The target is a Roadblock/LAMTOR2 domain-containing protein from Thermococcus.

Target sequence: MGLLDRLRKLLRPESQEFLDFKDMLLRKFEISGFLLATTEGLPIGGTLESPEELSAKLPELKKGLAEIEPSNDYLVITPSAVYCILQVTSDVMMLTKGTRVLTWEEIEELKLATREELKL

Starting minibinder: SEYVFVLVPEGVSLETVRSAFRAFLAFLGEGEGEVEVEPDDSDDPDAEPVSILSRGTNRLRRYRLRIRR

Structure prediction before any mutation:
């Protein structure tokens, strides 16, 4: 079983582990939606609509943001939502949508919790 | 046409701001409209900008983007 297939099984929407992770994201970080994808643009799992389309676009978005300022992680704060665009591991990216601006320390905690969920 | 205000790190060229924001709009499914960018020297404290931040960002510059769809 390849890495992608293993990660997708960990994030099946019916599993108690997924439901617990989703609940923790909301309670601790005020994150109401998320997407995990490979750096190649393949969806792993999450709650956001159109995961294939979003996953395919995520690497180009991060590349565009890196032209502004090279970094592994970005906050995009809009009037309607706060987005995090994160490099969780060298192979895994995460998009979150929420209502609260996280500190950079909280972003590191979020990345750690996500790696633990994925057993990475 | 609509206008969006953005805050990005200082020292970024207008073309880079345009490219990054266009990528963000496409990502959100807002369409592939044309984006025109200009510096914004207004002092409106109540404007609700889109801010693009990374760790270590110190100084921000405000731009006004005109989006044509």

Every structure and binding change described here is a computer prediction, not a measurement.

## Step 1: V12S and T16A

Together, V12S and T16A are predicted to improve binding greatly. Binder residue 12, in a loop, rests against the target's Ile68 as valine but only grazes it as serine. In the binder's first helix, Ala16 keeps threonine's contacts with target Glu67 and Ile68, and nearby Ala20 gains one with target Leu65. Trimming two branched side chains may let the helix settle closer, and alanine also suits a helix better than threonine. This design becomes the incumbent.

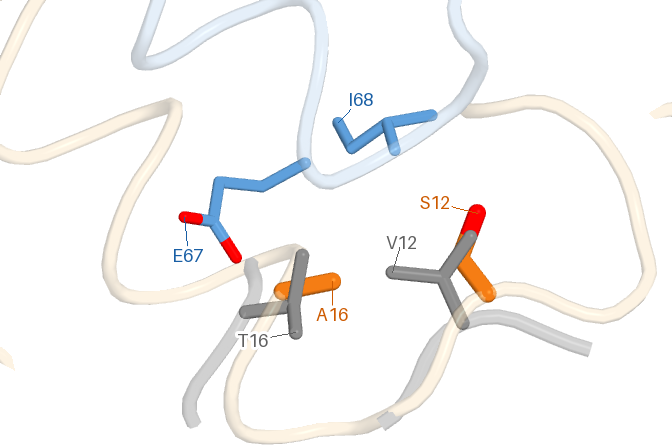
T16A and V12S beside target Glu67 and Ile68, with old side chains in gray, new ones in orange and target residues in blue. Throughout, dashed lines are the polar contacts of just the one model drawn; the text follows the consensus of the predictions, so the two can differ.

## Step 2: V17I, S19R and G56K

With V17I, S19R and G56K, the binder is predicted to bind more tightly. On its helix, Ser19 hardly reaches the target's Glu67, whereas the long, positive Arg19 forms a salt bridge with it. In a binder loop, Lys56 adds a hydrogen bond to the backbone of target Pro70. Ile17, like the valine before it, just brushes target Ile68. The new polar links plausibly outweigh the loss of binder Ala20's contact with target Leu65, and all three mutations carry forward.

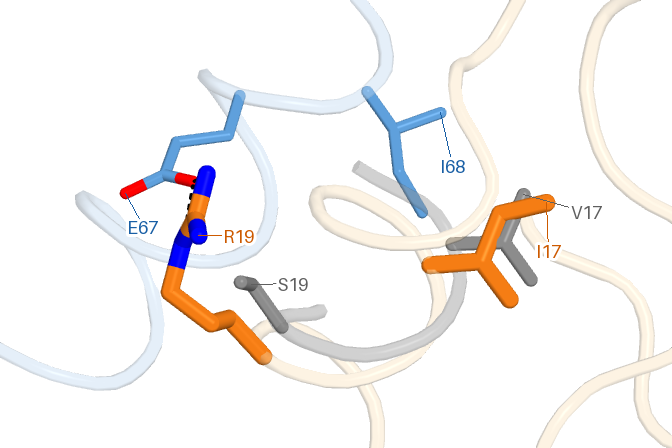
S19R and V17I near the target's Glu67 and Ile68.

## Step 3: A16L and I52A

A16L and I52A are predicted to destabilize the complex severely, leaving no reliable binding arrangement. In the incumbent, binder Ala16 lies against target Glu67, and Ile52, on the binder's third strand, meets target Leu65 and Val76. Leucine might crowd the first site, while alanine might leave a hydrophobic gap at the second. The incumbent stays.

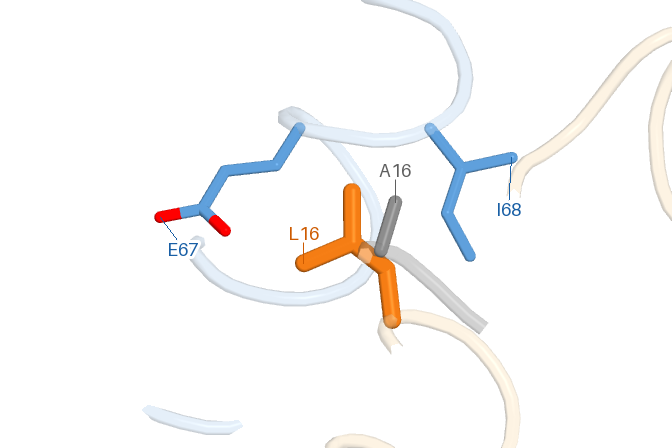
A16L next to target Glu67 and Ile68.

## Step 4: F27M and K56L

Pairing F27M with K56L is predicted to impair binding sharply, and both are dropped. The binder's helical Phe27 normally sits among target Leu54, Lys57, Leu58, Leu61 and Leu95, a largely hydrophobic pocket. Methionine is greasy too, but more flexible, and Leu56 cannot supply lysine's hydrogen bond to target Pro70. The variant cannot be placed with confidence, so the cause stays uncertain.

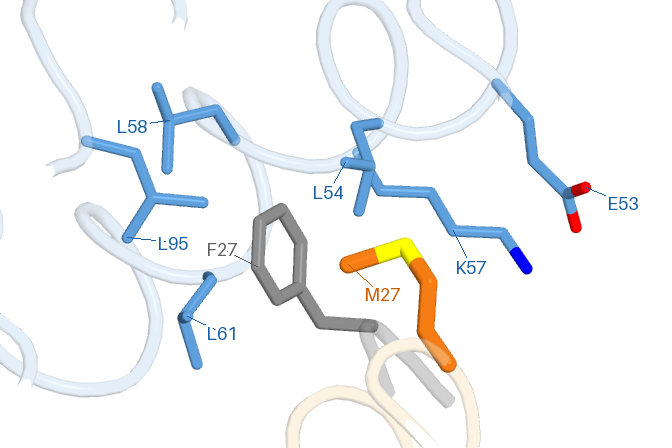
F27M among target Glu53, Leu54, Lys57, Leu58, Leu61 and Leu95.

## Step 5: A26L and F27G

The A26L, F27G variant is predicted to bind more weakly and is set aside. Binder residue 26 keeps its hydrogen bond to target Lys57, which uses the binder's backbone. Gly27, however, only skims target Leu54 and Lys57 and no longer reaches Leu58, Leu61 or Leu95. An emptied pocket is the likely cost, perhaps compounded by glycine's tendency to loosen helices.

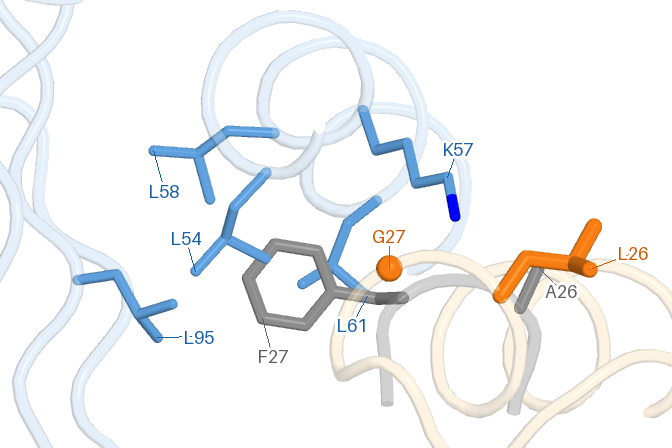
F27G and A26L with target Leu54, Lys57, Leu58, Leu61 and Leu95.

## Step 6: S12G and R55K

S12G and R55K are predicted to impair binding substantially. Binder Lys55 preserves the loop arginine's contact with target Trp104 and its salt bridge to Glu108. Gly12 loses serine's faint touch on target Ile68, and binder Val8, Pro9 and Ala23 lose contacts with target Ile68, Glu69 and Leu61, respectively. A floppier loop could be responsible, though contacts also form elsewhere and the size of the drop is hard to explain. Neither mutation is kept.

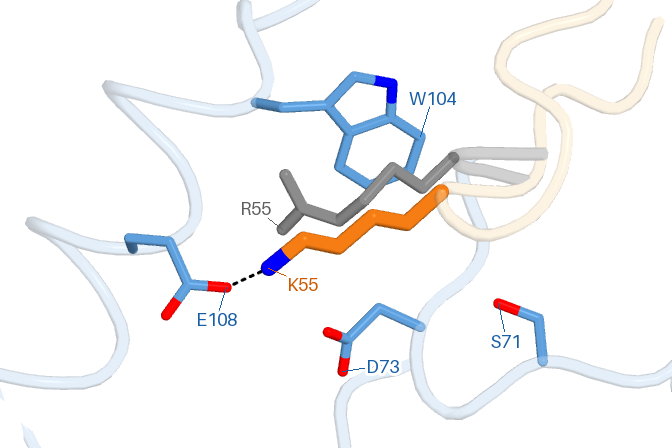
R55K alongside target Ser71, Asp73, Trp104 and Glu108.

## Step 7: P9N and S51W

Introducing P9N and S51W is predicted to destabilize the complex so much that its geometry becomes uncertain. In the incumbent, which is retained, binder Pro9 leans on target Ile68 and Glu69, and binder Ser51 pairs backbone to backbone with target Ile77. Asparagine gives up proline's rigid, nonpolar ring, and tryptophan may be too bulky where the strands meet.

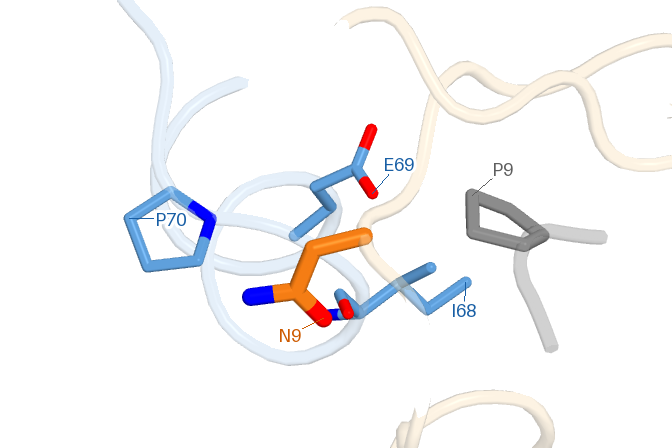
P9N near target Ile68, Glu69 and Pro70, with the variant overlaid on the incumbent's pose.

## Step 8: V50S and K56F

For V50S with K56F, binding is predicted to be far weaker, and no dependable complex emerges. Val50, on the binder's third strand, ordinarily covers target Thr78, and serine offers less nonpolar surface and less preference for a strand. Phe56 replaces the binder's hydrogen bond donor to target Pro70 with a large ring. Either could matter, and both are discarded.

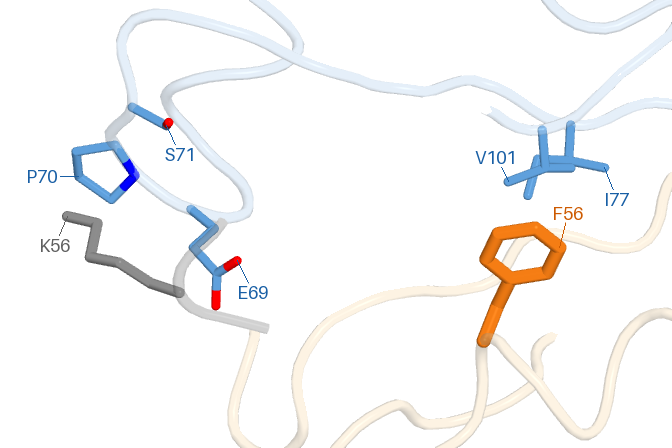
K56F with target Glu69, Pro70, Ser71, Ile77 and Val101, the variant being superimposed on the incumbent's pose.

## Step 9: F27L and S51I

F27L and S51I are predicted to stabilize the complex. Binder Leu27 reaches the same target residues as phenylalanine: Leu54, Lys57, Leu58, Leu61 and Leu95. Binder Ile51 keeps the backbone pairing and side contact with target Ile77, now with a hydrophobic side chain that favors strands. Along the binder's helix, Ala20 gains target Gly64 and Ala23 gains Glu60, suggesting a subtly different fit, although Val8 loses its contact with target Ile68. This is the new incumbent.

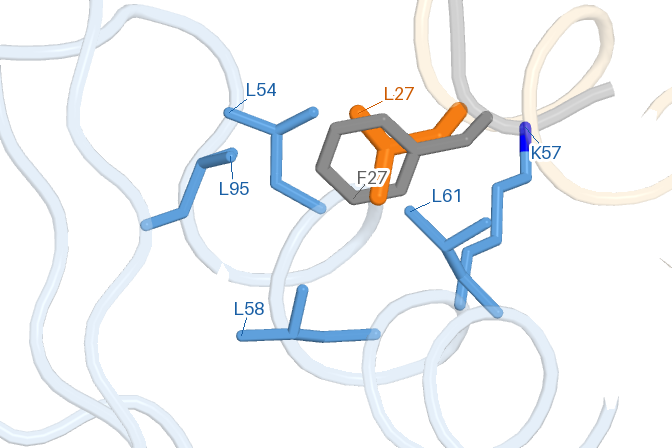
F27L within the pocket of target Leu54, Lys57, Leu58, Leu61 and Leu95.

## Step 10: A23S and K56L

A23S and K56L leave predicted binding about the same, so the incumbent stands. Binder Ser23 still touches target Leu61 but not Glu60. Binder Leu56 trades the hydrogen bond to target Pro70 for contact with Glu69. That bond therefore seems dispensable here, and K56L alone may not explain the loss in step 4.

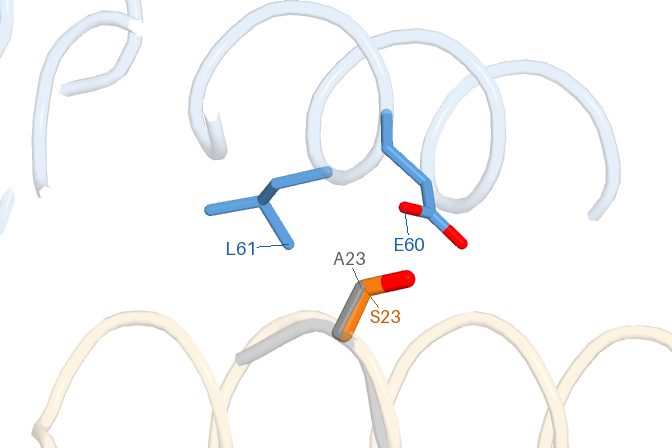
A23S facing target Glu60 and Leu61.

## Step 11: F24Y and L28A

F24Y together with L28A is predicted to impair binding. On the binder's helix, Phe24 spans target Leu61, Val76, Thr78 and Tyr83, but Tyr24 holds only Val76 and Thr78. Binder Ala28 also falls short of target Tyr83, which leucine reaches. Uncovering that ring, or bringing a hydroxyl into a mostly nonpolar patch, could explain the loss. The pair is not adopted.

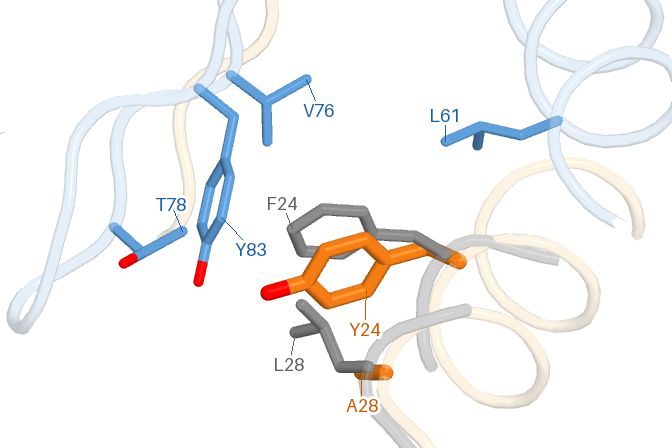
F24Y and L28A against target Leu61, Val76, Thr78 and Tyr83.

## Step 12: S12I, F24K and R55F

The combination of S12I, F24K and R55F is predicted to bind much more weakly, and the binder moves on the target. Binder Lys24 abandons phenylalanine's patch for target Leu7, Leu10, Pro43 and Ile44. Binder Phe55 lands on target Glu53 instead of Trp104 and Glu108, while Ile12 leaves target Ile68. Putting a charge in a hydrophobic site while removing a salt bridge probably makes the original position unfavorable. The incumbent is unchanged.

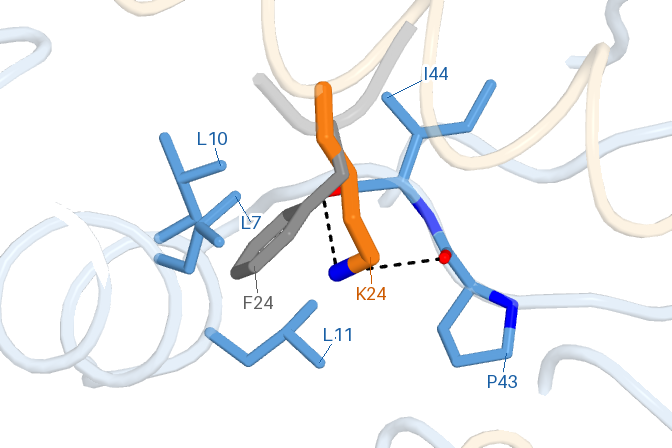
F24K near target Leu7, Leu10, Leu11, Pro43 and Ile44, with the old binder overlaid on the new pose.

## Step 13: S12M and A26G

S12M and A26G are predicted to destabilize the complex markedly and go no further. Binder Met12 adds target Glu67 to serine's contact with Ile68, and Gly26 keeps the backbone hydrogen bond to target Lys57. Yet binder Ile17, Ala23 and Leu53 lose target Ile68, Glu60 and Leu75, respectively. The longer methionine may displace the helix, or glycine may weaken it.

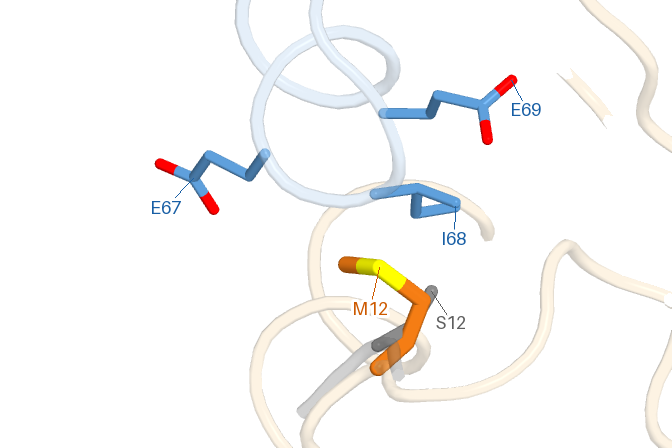
S12M beside target Glu67, Ile68 and Glu69.

## Step 14: A20I and R55A

A20I with R55A is predicted to impair binding heavily. Binder Ile20 extends alanine's contacts with target Gly64 and Ile68 to Leu61 and Leu65, but its helix neighbors Ala16, Ile17 and Ala23 all lose contacts, as though propped away. Binder Ala55 touches target Glu69 and Tyr74, giving up Trp104 and the Glu108 salt bridge. Extra contact at one position evidently need not help the whole, and the incumbent remains.

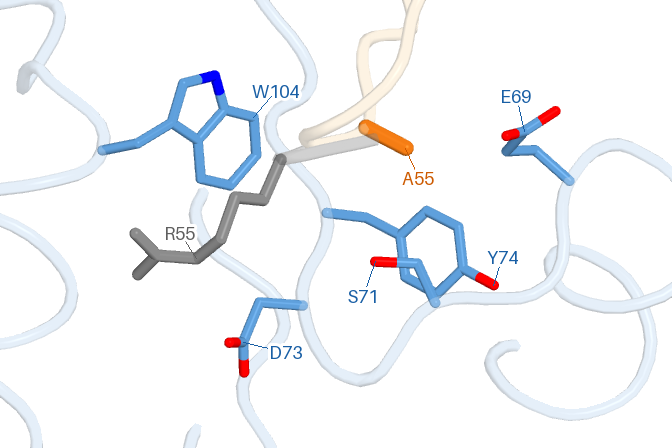
R55A with target Glu69, Ser71, Asp73, Tyr74 and Trp104, the old binder being superimposed on the new pose.

## Step 15: A16V and F24L

With A16V and F24L, predicted binding is essentially unchanged. Binder Val16 touches target Ile68 as well as Glu67, and Ser12 gains a hydrogen bond to the Ile68 backbone. Binder Leu24 keeps target Leu61 and Val76 but misses Thr78 and Tyr83. Gains and losses may cancel, or both sites may tolerate modest hydrophobic swaps. The incumbent keeps its place.

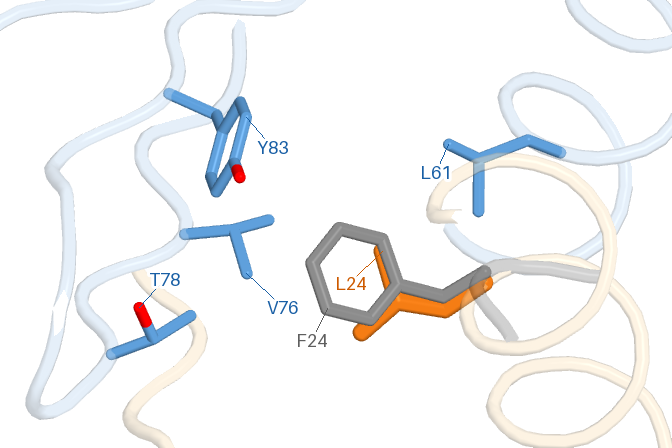
F24L next to target Leu61, Val76, Thr78 and Tyr83.

## Step 16: S12V, I17V and R19D

S12V, I17V and R19D are predicted to weaken binding greatly, and none is kept. Binder Val12 still meets target Ile68, while the shorter Val17 only glances off it. Asp19 loses arginine's salt bridge to target Glu67 and makes no lasting contact of its own. Repulsion between the two acids is a reasonable suspect, although the other mutations also undo parts of earlier gains.

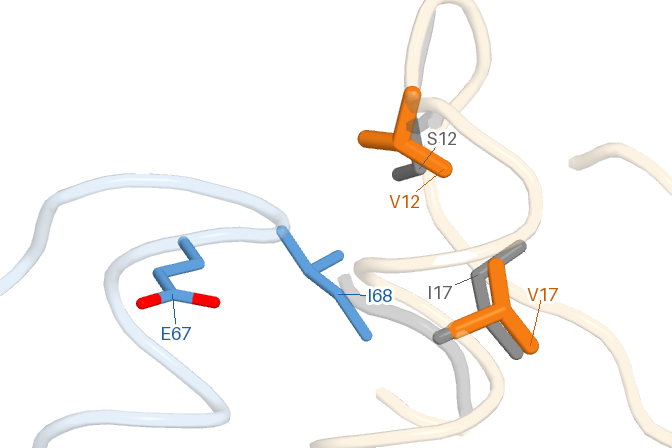
S12V and I17V by target Glu67 and Ile68.

## Step 17: I17K, L27I and S54H

I17K, L27I and S54H are predicted to destabilize the complex drastically, with no trustworthy placement for the binder. Lys17 puts a charge where isoleucine meets target Ile68. Ile27 branches closer to the backbone than leucine and may fit the target's pocket differently. His54 replaces a small loop serine that hydrogen bonds to target Glu69 and lies against Tyr74. Their effects cannot be separated, and the incumbent holds.

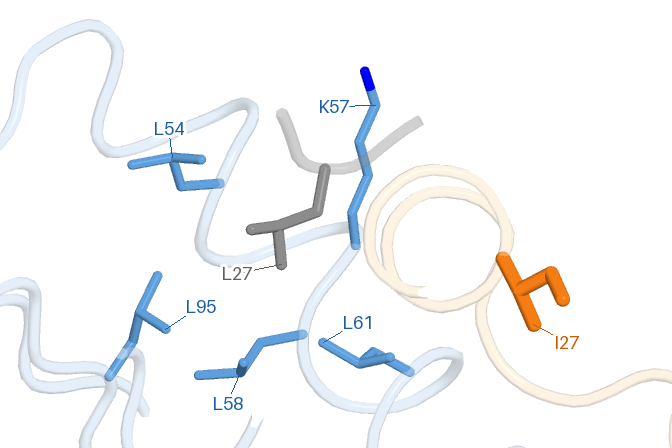
L27I among target Leu54, Lys57, Leu58, Leu61 and Leu95, with the variant overlaid on the incumbent's pose.

## Step 18: A23F and T57N

The A23F, T57N variant is predicted to bind far more weakly and is dropped. Binder Phe23 touches target Glu60 and Leu61 just as alanine does, but Ala26 and Leu27 lose their hold on target Lys57, and Ala20 loses Ile68. The ring may wedge the helices apart. In the binder's loop, Asn57 keeps the backbone hydrogen bond to target Glu69 but lacks the one from threonine's side chain.

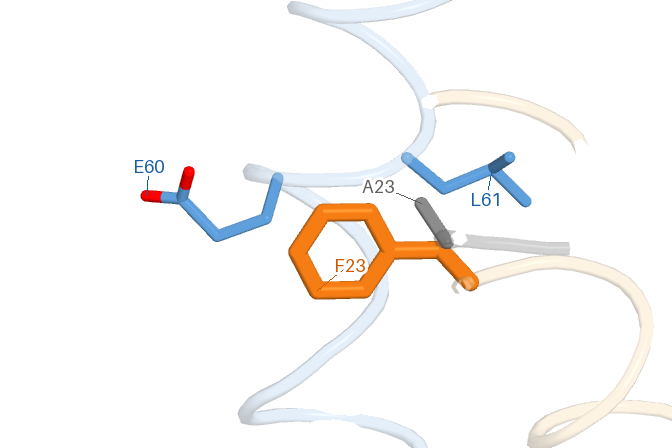
A23F against target Glu60 and Leu61.

## Step 19: A20V and L27F

A20V and L27F are predicted to impair binding, so the incumbent stays. Binder Val20 adds target Leu65 to its contacts, and Phe27 occupies the same pocket as leucine. Between them, binder Ala23 loses target Glu60 and Leu61. Larger side chains on either side may lift this stretch of helix off the target.

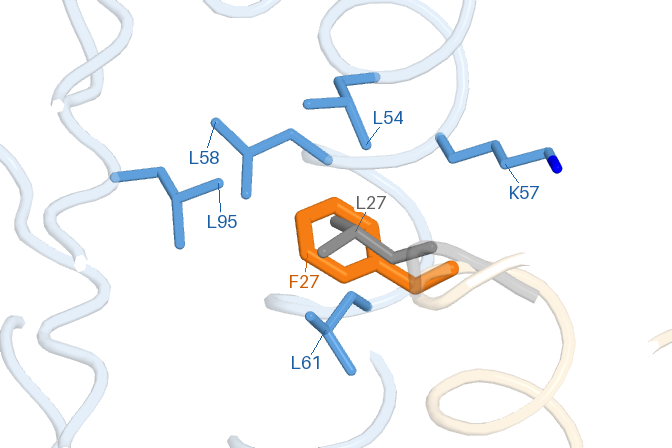
L27F surrounded by target Leu54, Lys57, Leu58, Leu61 and Leu95.

## The final design and the target's preferences

The best design is the one from step 9, carrying V12S, T16A, V17I, S19R, F27L, S51I and G56K. It is predicted to bind much more tightly than the starting binder, with a confidently modelled interface.

Final sequence: SEYVFVLVPEGSSLEAIRRAFRAFLALLGEGEGEVEVEPDDSDDPDAEPVIILSRKTNRLRRYRLRIRR

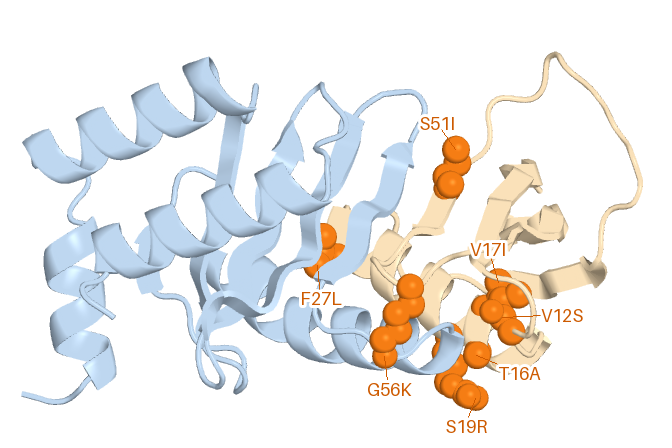
The final complex, with the target in pale blue, the binder in pale orange and side chains that differ from the start as orange spheres.

Most of these mutations arrive in groups, so their individual roles are inferences. The predictions favor a binder helix lying close along the target's helix from Leu54 to Ile68. Binder positions 24, 27 and 28 supply the hydrophobic anchors: phenylalanine or leucine over target Leu61 and Val76, leucine in the pocket containing Leu58 and Leu95, and leucine against Tyr83. Small residues suit binder positions 12, 16, 20 and 23, though 16 appears to accept valine, and Arg19 complements target Glu67.

Beside that helix, the predictions favor a hydrophobic binder strand at positions 50 to 53, pairing with the backbone of target Leu75 and Ile77. The following loop does best with Ser54 and Thr57 hydrogen bonding to target Glu69, and Arg55 reaching Trp104 and Glu108. Binder position 56 seems to allow lysine or leucine.

The changes to avoid, on these predictions, are bulk at binder positions 20 and 23, glycine in the helix or at 12, a charge at 24, an acid facing target Glu67, and loss of Arg55. A side chain that gains contacts is a poor trade if its neighbors lose theirs.